User: The target is a bacterial protein with the N-terminal domain of a PadR transcription regulator: MNDEHSLFCNTKQHKMDQFMEVCLLLLLHEETGHGYGLIEQLSYFGFSQEQLNVSTLYRTLRKMEKNGLVVSVWEEGGQGPKKRVYNITGSGKMELNHWIQILKVRKTRIDKVIERYEDSSLASRKEVRL

The starting design is a 76-residue minibinder: MKIILLFFIEEKKEIYEYELEVDEDANVEEVAEKILSKFFPKKSKEEIKELVKKVKIEEGDDDEVFLVLNADGVEQ

Computed backbone of the complex, before any changes:
Amino acid sequence: MNDEHSLFCNTKQHKMDQFMEVCLLLLLHEETGHGYGLIEQLSYFGFSQEQLNVSTLYRTLRKMEKNGLVVSVWEEGGQGPKKRVYNITGSGKMELNHWIQILKVRKTRIDKVIERYEDSSLASRKEVRL
Amino acid sequence: MKIILLFFIEEKKEIYEYELEVDEDANVEEVAEKILSKFFPKKSKEEIKELVKKVKIEEGDDDEVFLVLNADGVEQ
Repeated sequence: MNDEHSLFCNTKQHKMDQFMEVCLLLLLHEETGHGYGLIEQLSYFGFSQEQLNVSTLYRTLRKMEKNGLVVSVWEEGGQGPKKRVYNITGSGKMELNHWIQILKVRKTRIDKVIERYEDSSLASRKEVRL
Repeated sequence: MKIILLFFIEEKKEIYEYELEVDEDANVEEVAEKILSKFFPKKSKEEIKELVKKVKIEEGDDDEVFLVLNADGVEQ
């Protein structure tokens, strides 16, 4: 929680893992999902092709399940390999809400930096406009 | 070590999963060969070895290893 506001001090791997979890919580909060559909929807959030692979998705979902944020059930596909369907839990919904509040604060701080830079650029241009 | 085999079938937009526990020092390619031989018993040894070459091996967390195979057009 404490270092969630430090946007540029974390490793890229660690930050992307956290963001993928938030995106998955959001997607599963909207609708029960399974693997392929979740991969397709994750592209909306700007993940690269290297990040959008089956093993990364399932590693993340399994970690989230170990942490109680989601649960899974098997759908019977006959004999052999089976499909696993994931659902968000009550704890997962609370975690999602917590992350949304963090993201709102981060967005506000980023907007302030950009706005101040652009006001400085506009001030320079306004001098020329005279 | 837990081996998690993921079969994805892009044409059907489906992902199937198979899990098995093996020794920590197991050879992952040999494990993949045994799993694929089990699921495709009509395929020759050479065909199974060609399938193993298509398997992407990736490490997960906590002694998990993912075996990812695009199963489009592969018969069971």

Where do they meet?

Reply: The binder's sheet covers target helices bearing Y36, V54 and Y58, and its second strand pairs with the backbone of target K82. Acidic binder residues meet the target's R62, K66, K83 and R84. All structures and changes in binding here are computed, not measured.

User: The first design makes Y16→E, E64→R and F66→M in the binder. Y16 lies on target P81, K82 and K83, E64 pairs with R62 and K66, and F66 rests on S55, R59 and R62. What happens?

Reply: Predicted affinity is lower, so the start remains the working design. No reliable pose emerges. An arginine facing two basic target residues probably repels them, and losing two aromatic rings may also cost packing.

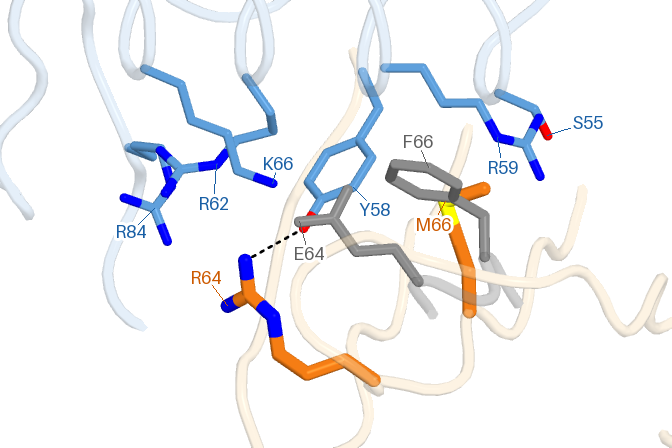
Binder F66→M and E64→R near target R59, R62 and K66, with old side chains gray, new ones orange and target residues blue. Throughout, dashed lines are the polar contacts of just the one model drawn; only those that persist from model to model count as bonds in the text.

User: What about E14→W, E17→I and D61→I? E14 pairs with target K83, E17 touches R62, W74, K82 and R84, and D61 grazes R59.

Reply: The calculation disfavors this design and cannot place it with confidence. Removing three acids plausibly weakens attraction to this basic surface.

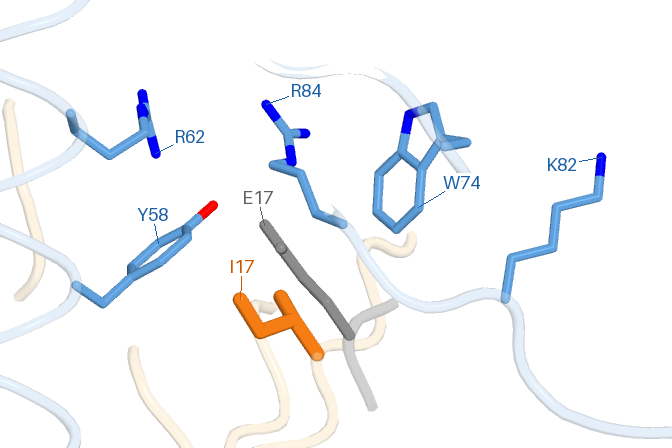
Binder E17→I beside target R62, W74 and R84.

User: And F8→Y, I35→V and F66→Y? F8 touches target V54, F66 touches S55, R59 and R62, and I35, in the binder's helix, has no lasting contact.

Reply: The set is predicted to be helpful and becomes the working design. Y8 reaches target I39 as well as V54, and Y66 lies against Y58 and R59. Tyrosine keeps the ring and adds a polar tip, which may suit partly exposed sites, but no substitution can be credited alone.

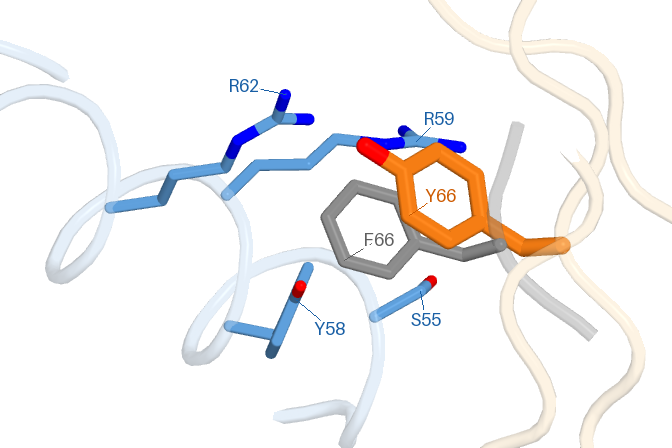
Binder F66→Y among target S55, Y58, R59 and R62.

User: Next come Y18→E, N27→D and E58→D. Only E58, on the third strand, steadily touches the target, through a hydrogen bond to S55.

Reply: These are predicted to be harmful and are dropped. D58 keeps that bond and adds a salt bridge to target R59, while binder Y8 loses I39. The cost may lie in stripping the ring from strand position 18, where it could support the fold.

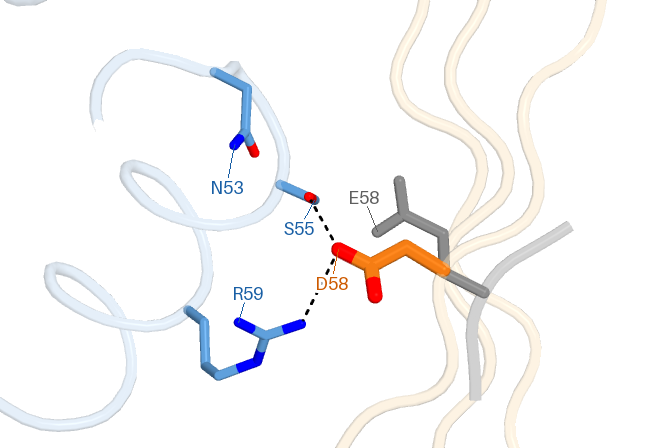
Binder E58→D near target N53, S55 and R59.

User: Suppose E58→D comes with L5→F and E11→Y, at first-strand positions without steady target contact?

Reply: Predicted affinity is higher, and all three carry forward. D58 again bonds to target S55 and R59, while F5 and Y11 stay off the target. The pose shifts, bringing binder L6 onto target R62 and Y8 onto Y58. Since D58 appears in both a loss and a gain, its companions evidently matter.

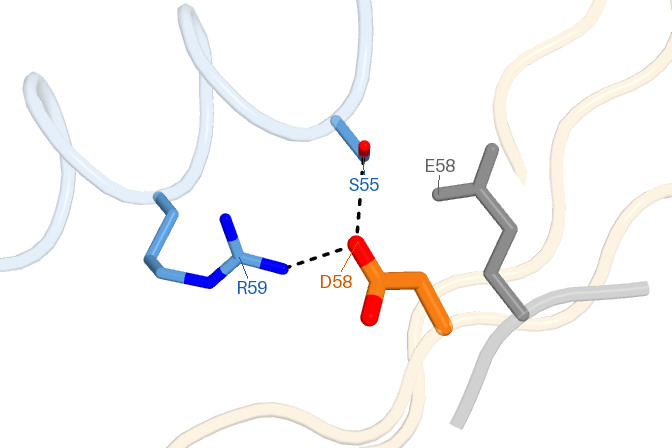
Binder E58→D with target S55 and R59.

User: How do E10→V, K56→T and D61→E fare? E10 lies on target V54, and the other two make no stable contact.

Reply: The calculation favors them, making this the working design. V10 rests on target Y36, E61 brushes K66, and binder D62 forms a salt bridge with K66. A small nonpolar side chain may suit this hydrophobic patch better than an acid.

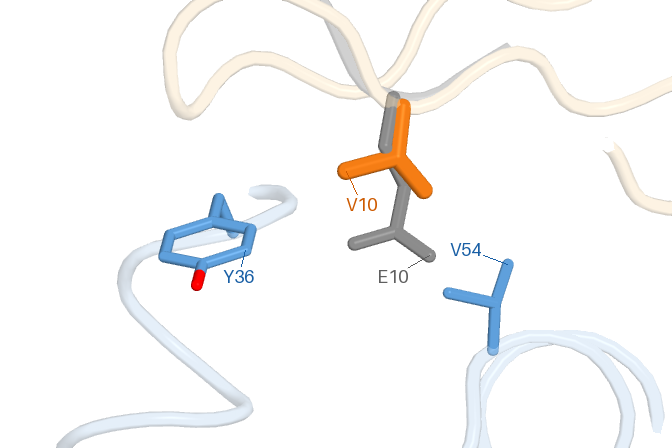
Binder E10→V beside target Y36 and V54.

User: Consider Y8→W, D58→E and D62→Y. Y8 touches target V54 and Y58, D58 holds S55 and R59, and loop residue D62 pairs with K66.

Reply: Predicted affinity is lower, so none is kept. W8 adds target S55 and E58 keeps both partners, but the position 62 salt bridge goes, and binder Y66 loses Y58 and R62. Those losses may outweigh the larger ring's extra contact.

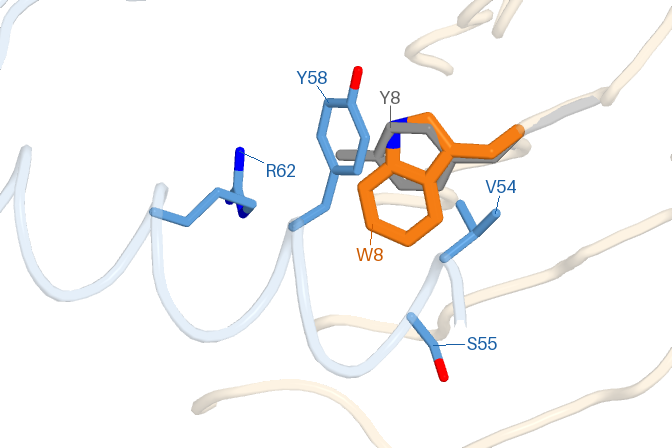
Binder Y8→W near target V54, S55 and Y58.

User: What of V10→L, E14→R and E19→R? V10 sits on target Y36, E14 pairs with K83, and E19 with R62 and R84.

Reply: The design is strongly disfavored by the calculation, with no dependable pose. Two charge reversals on the second strand probably turn salt bridges into repulsion.

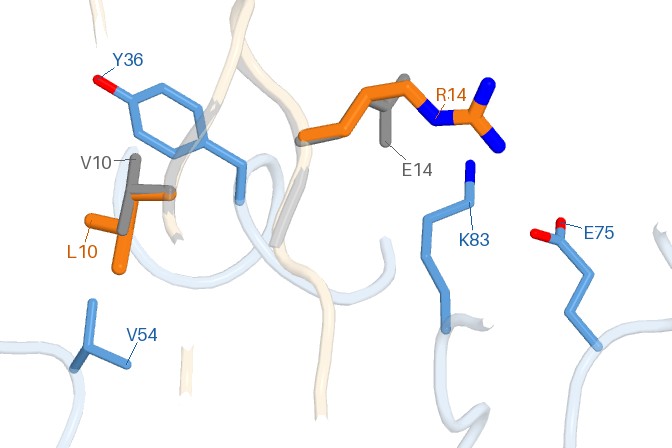
Binder V10→L and E14→R, laid onto the working design's pose, near target Y36, V54 and K83.

User: And I15→T, D58→Y and V68→L? I15 nestles among target G35, Y36, V54 and Y58, D58 bonds to S55 and R59, and V68 touches V54 and S55.

Reply: These are predicted to be very harmful, and the binder's placement is uncertain. Threonine brings a hydroxyl into a hydrophobic cluster and tyrosine cannot make the aspartate's salt bridge, so either could contribute.

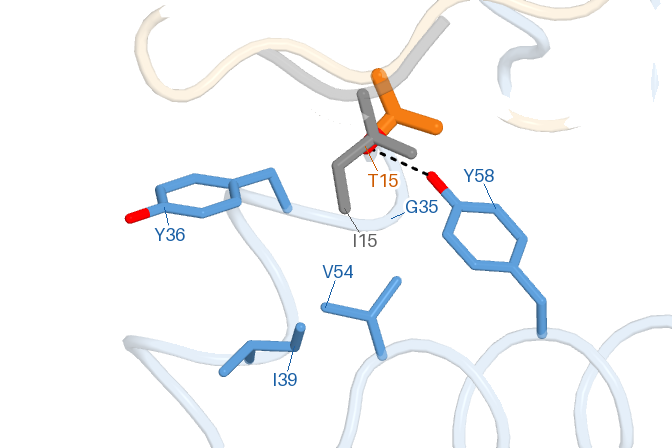
Binder I15→T amid target G35, Y36, V54 and Y58.

User: Take Y11→L, L20→V and V68→T. Of these, only V68 on the fourth strand contacts the target, at V54 and S55.

Reply: They are predicted to be harmless but bring no gain, so the working design stands. T68 keeps target V54, and binder K13 gains a salt bridge to E40. Threonine's valine-like shape may explain the tolerance.

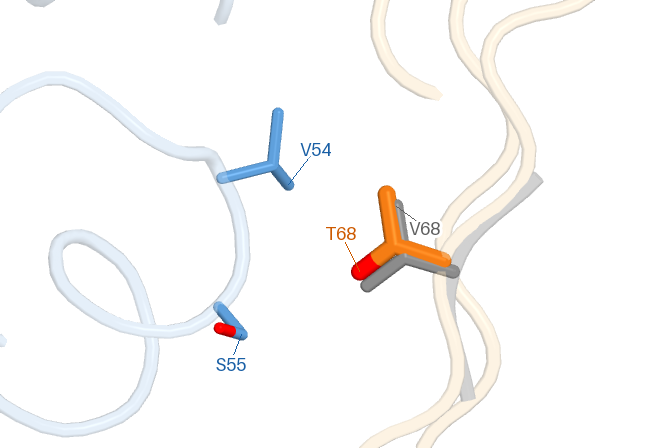
Binder V68→T next to target V54 and S55.

User: What follows from Y8→I, V10→E and E17→N? Y8 covers target V54 and Y58, and V10 meets Y36. E17 lies on W74, pairs with R84 and bonds to the K82 backbone.

Reply: Predicted affinity is much lower. I8 keeps both partners, E10 hydrogen-bonds to target Y36, and N17 keeps the backbone bond but lacks the salt bridge. Losing that charge pair while returning an acid to the hydrophobic patch may be costly, as may losing the ring at 8.

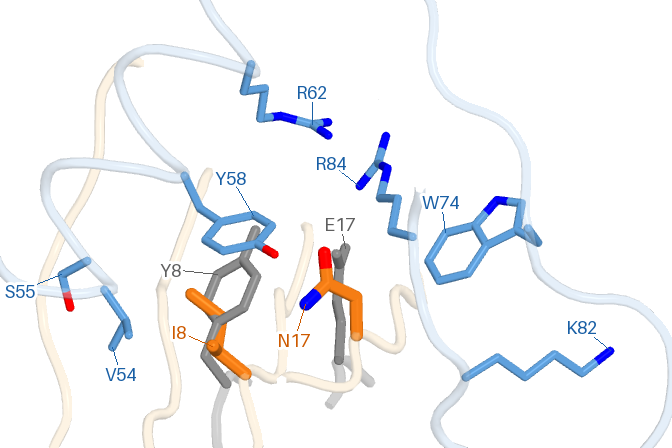
Binder E17→N and Y8→I with target V54, Y58, W74 and R84.

User: How about L6→Y, E14→M and I15→D? L6 touches target R62, E14 pairs with K83, and I15 sits in the cluster around Y36 and V54.

Reply: The calculation strongly disfavors them and finds no trustworthy pose. Burying a charge at 15 is a likely cause, alongside removing the acid at 14.

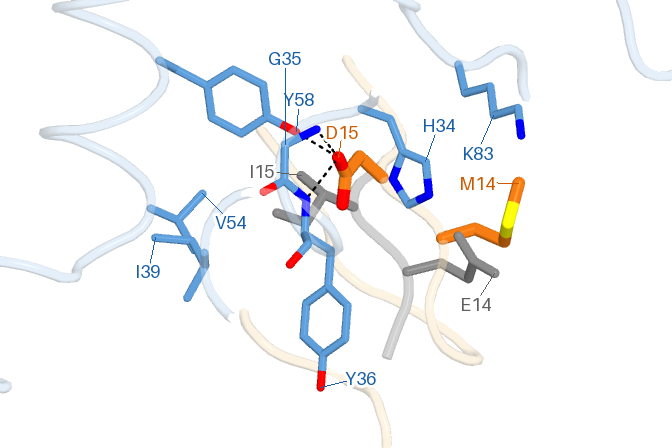
Binder I15→D and E14→M near target Y36, V54, Y58 and K83.

User: Then Y8→I, E14→D and Y66→F? Y8 meets target V54 and Y58, E14 meets K83, and Y66 spans S55, Y58, R59 and R62.

Reply: This design is predicted to be harmful. All three positions keep their partners, and D14 adds a hydrogen bond to target H34, though binder L6 loses R62. The contacts do not readily explain the decline.

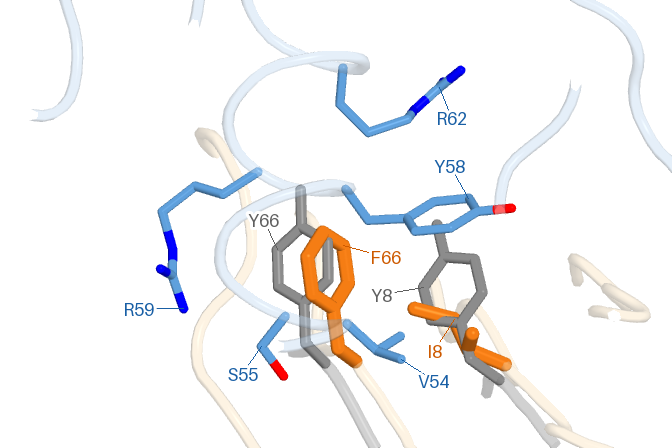
Binder Y66→F and Y8→I against target V54, Y58, R59 and R62.

User: What about E14→M, I15→A and E61→R? E14 pairs with target K83, I15 fills the hydrophobic cluster, and E61 skims K66.

Reply: Predicted affinity is far lower, and no clear pose results. Alanine probably leaves a gap in the cluster, while the other substitutions reduce attraction to the target's lysines.

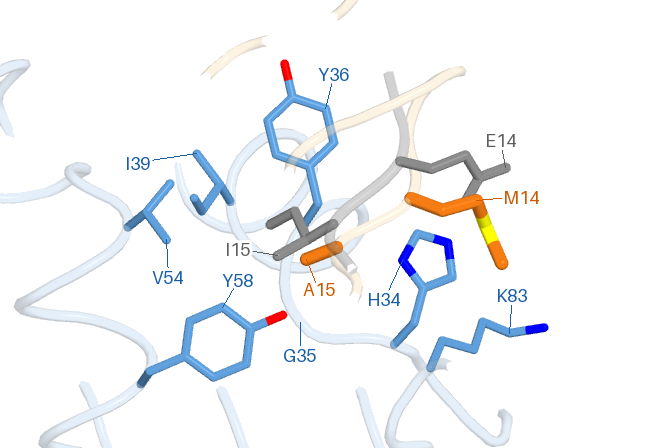
Binder I15→A and E14→M beside target Y36, V54, Y58 and K83.

User: And I4→L, E17→M and Y18→E? I4 has no steady contact, E17 engages target W74, K82 and R84, and Y18 grazes P81.

Reply: The calculation disfavors the set. L4 just reaches target R62, and E18 lies on G80 and P81. M17 keeps the backbone bond and touches Y58, W74 and R84, but makes no salt bridge, and binder D62 loses K66. Added packing apparently does not repay the lost charge pairs, and E18 may again be a burden.

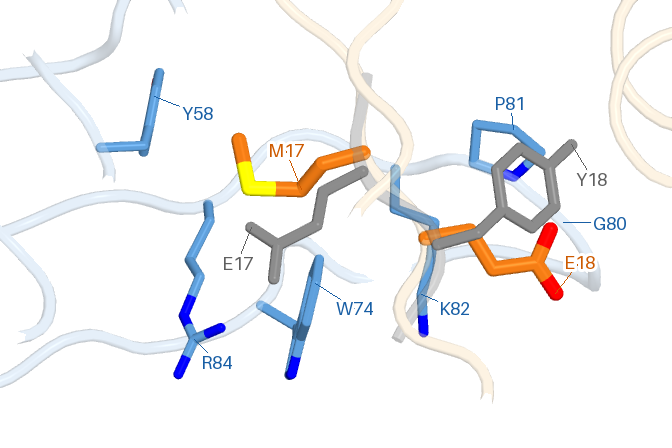
Binder E17→M and Y18→E near target W74, G80, P81 and R84.

User: Consider Y8→L, L20→V and I57→P. Only Y8 touches the target, at V54 and Y58.

Reply: They are predicted to be very harmful. L8 keeps both contacts, but binder E19 loses its salt bridge to target R84, and E64 its bridge to K66. Proline lacks a backbone NH and may disrupt the third strand. V20 is less suspect, having appeared in a neutral design.

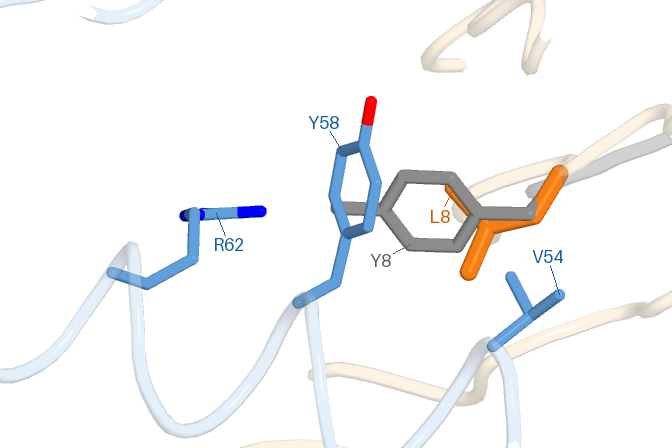
Binder Y8→L beside target V54, Y58 and R62.

User: What do Y8→R, E14→F and E17→M do? Y8 lies on target V54 and Y58, while E14 and E17 pair with K83 and R84 respectively.

Reply: Predicted affinity is much lower, with no reliable pose. The likely trouble is placing a positive charge on the hydrophobic patch while removing two acids that face basic residues.

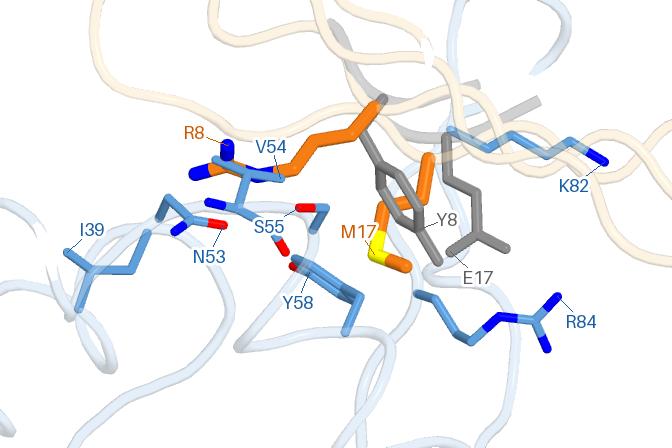
Binder E17→M and Y8→R, laid onto the working design's pose, near target V54, Y58 and R84.

User: Which design is best overall?

Reply: The working design, carrying L5→F, F8→Y, E10→V, E11→Y, I35→V, K56→T, E58→D, D61→E and F66→Y. Its predicted affinity is far higher than the start's, and its interface is modelled with confidence.

Its sequence is: MKIIFLFYIVYKKEIYEYELEVDEDANVEEVAEKVLSKFFPKKSKEEIKELVKKVTIDEGEDDEVYLVLNADGVEQ

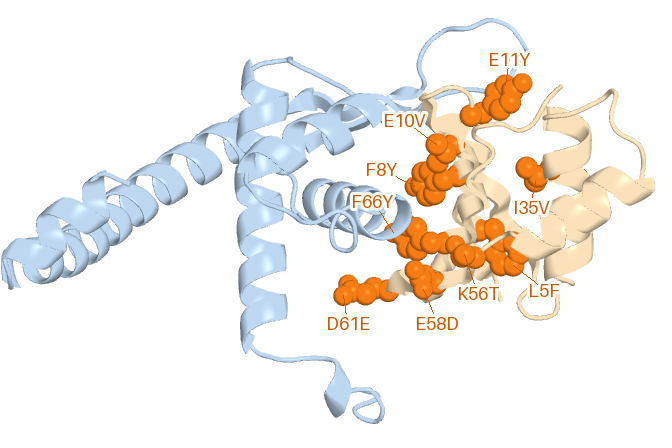
The final complex, with the target pale blue, the binder pale orange and side chains that differ from the start as orange spheres.

User: What does this target want from a binder?

Reply: The predictions favor a hydrophobic center bordered by acids, though the substitutions come in groups, so individual roles are inferred. At the center, binder I15 fits against target G35, Y36, V54 and Y58, with a small nonpolar V10 on Y36. Tyrosines at binder positions 8 and 66 cover the helix bearing target Y58, and position 68 accepts valine or threonine.

Around that center, the favored binder acids are E14 for target K83, E17 for R84, E19 for R62 and R84, D58 for R59, D62 for K66, and E64 for R62 and K66. Binder E17 also ties the second strand to the K82 backbone.

The predictions disfavor designs that remove or reverse those charges, make position 15 small or polar, replace Y8 with an aliphatic, charged or bulkier residue, or put glutamate at 18 or proline in the third strand.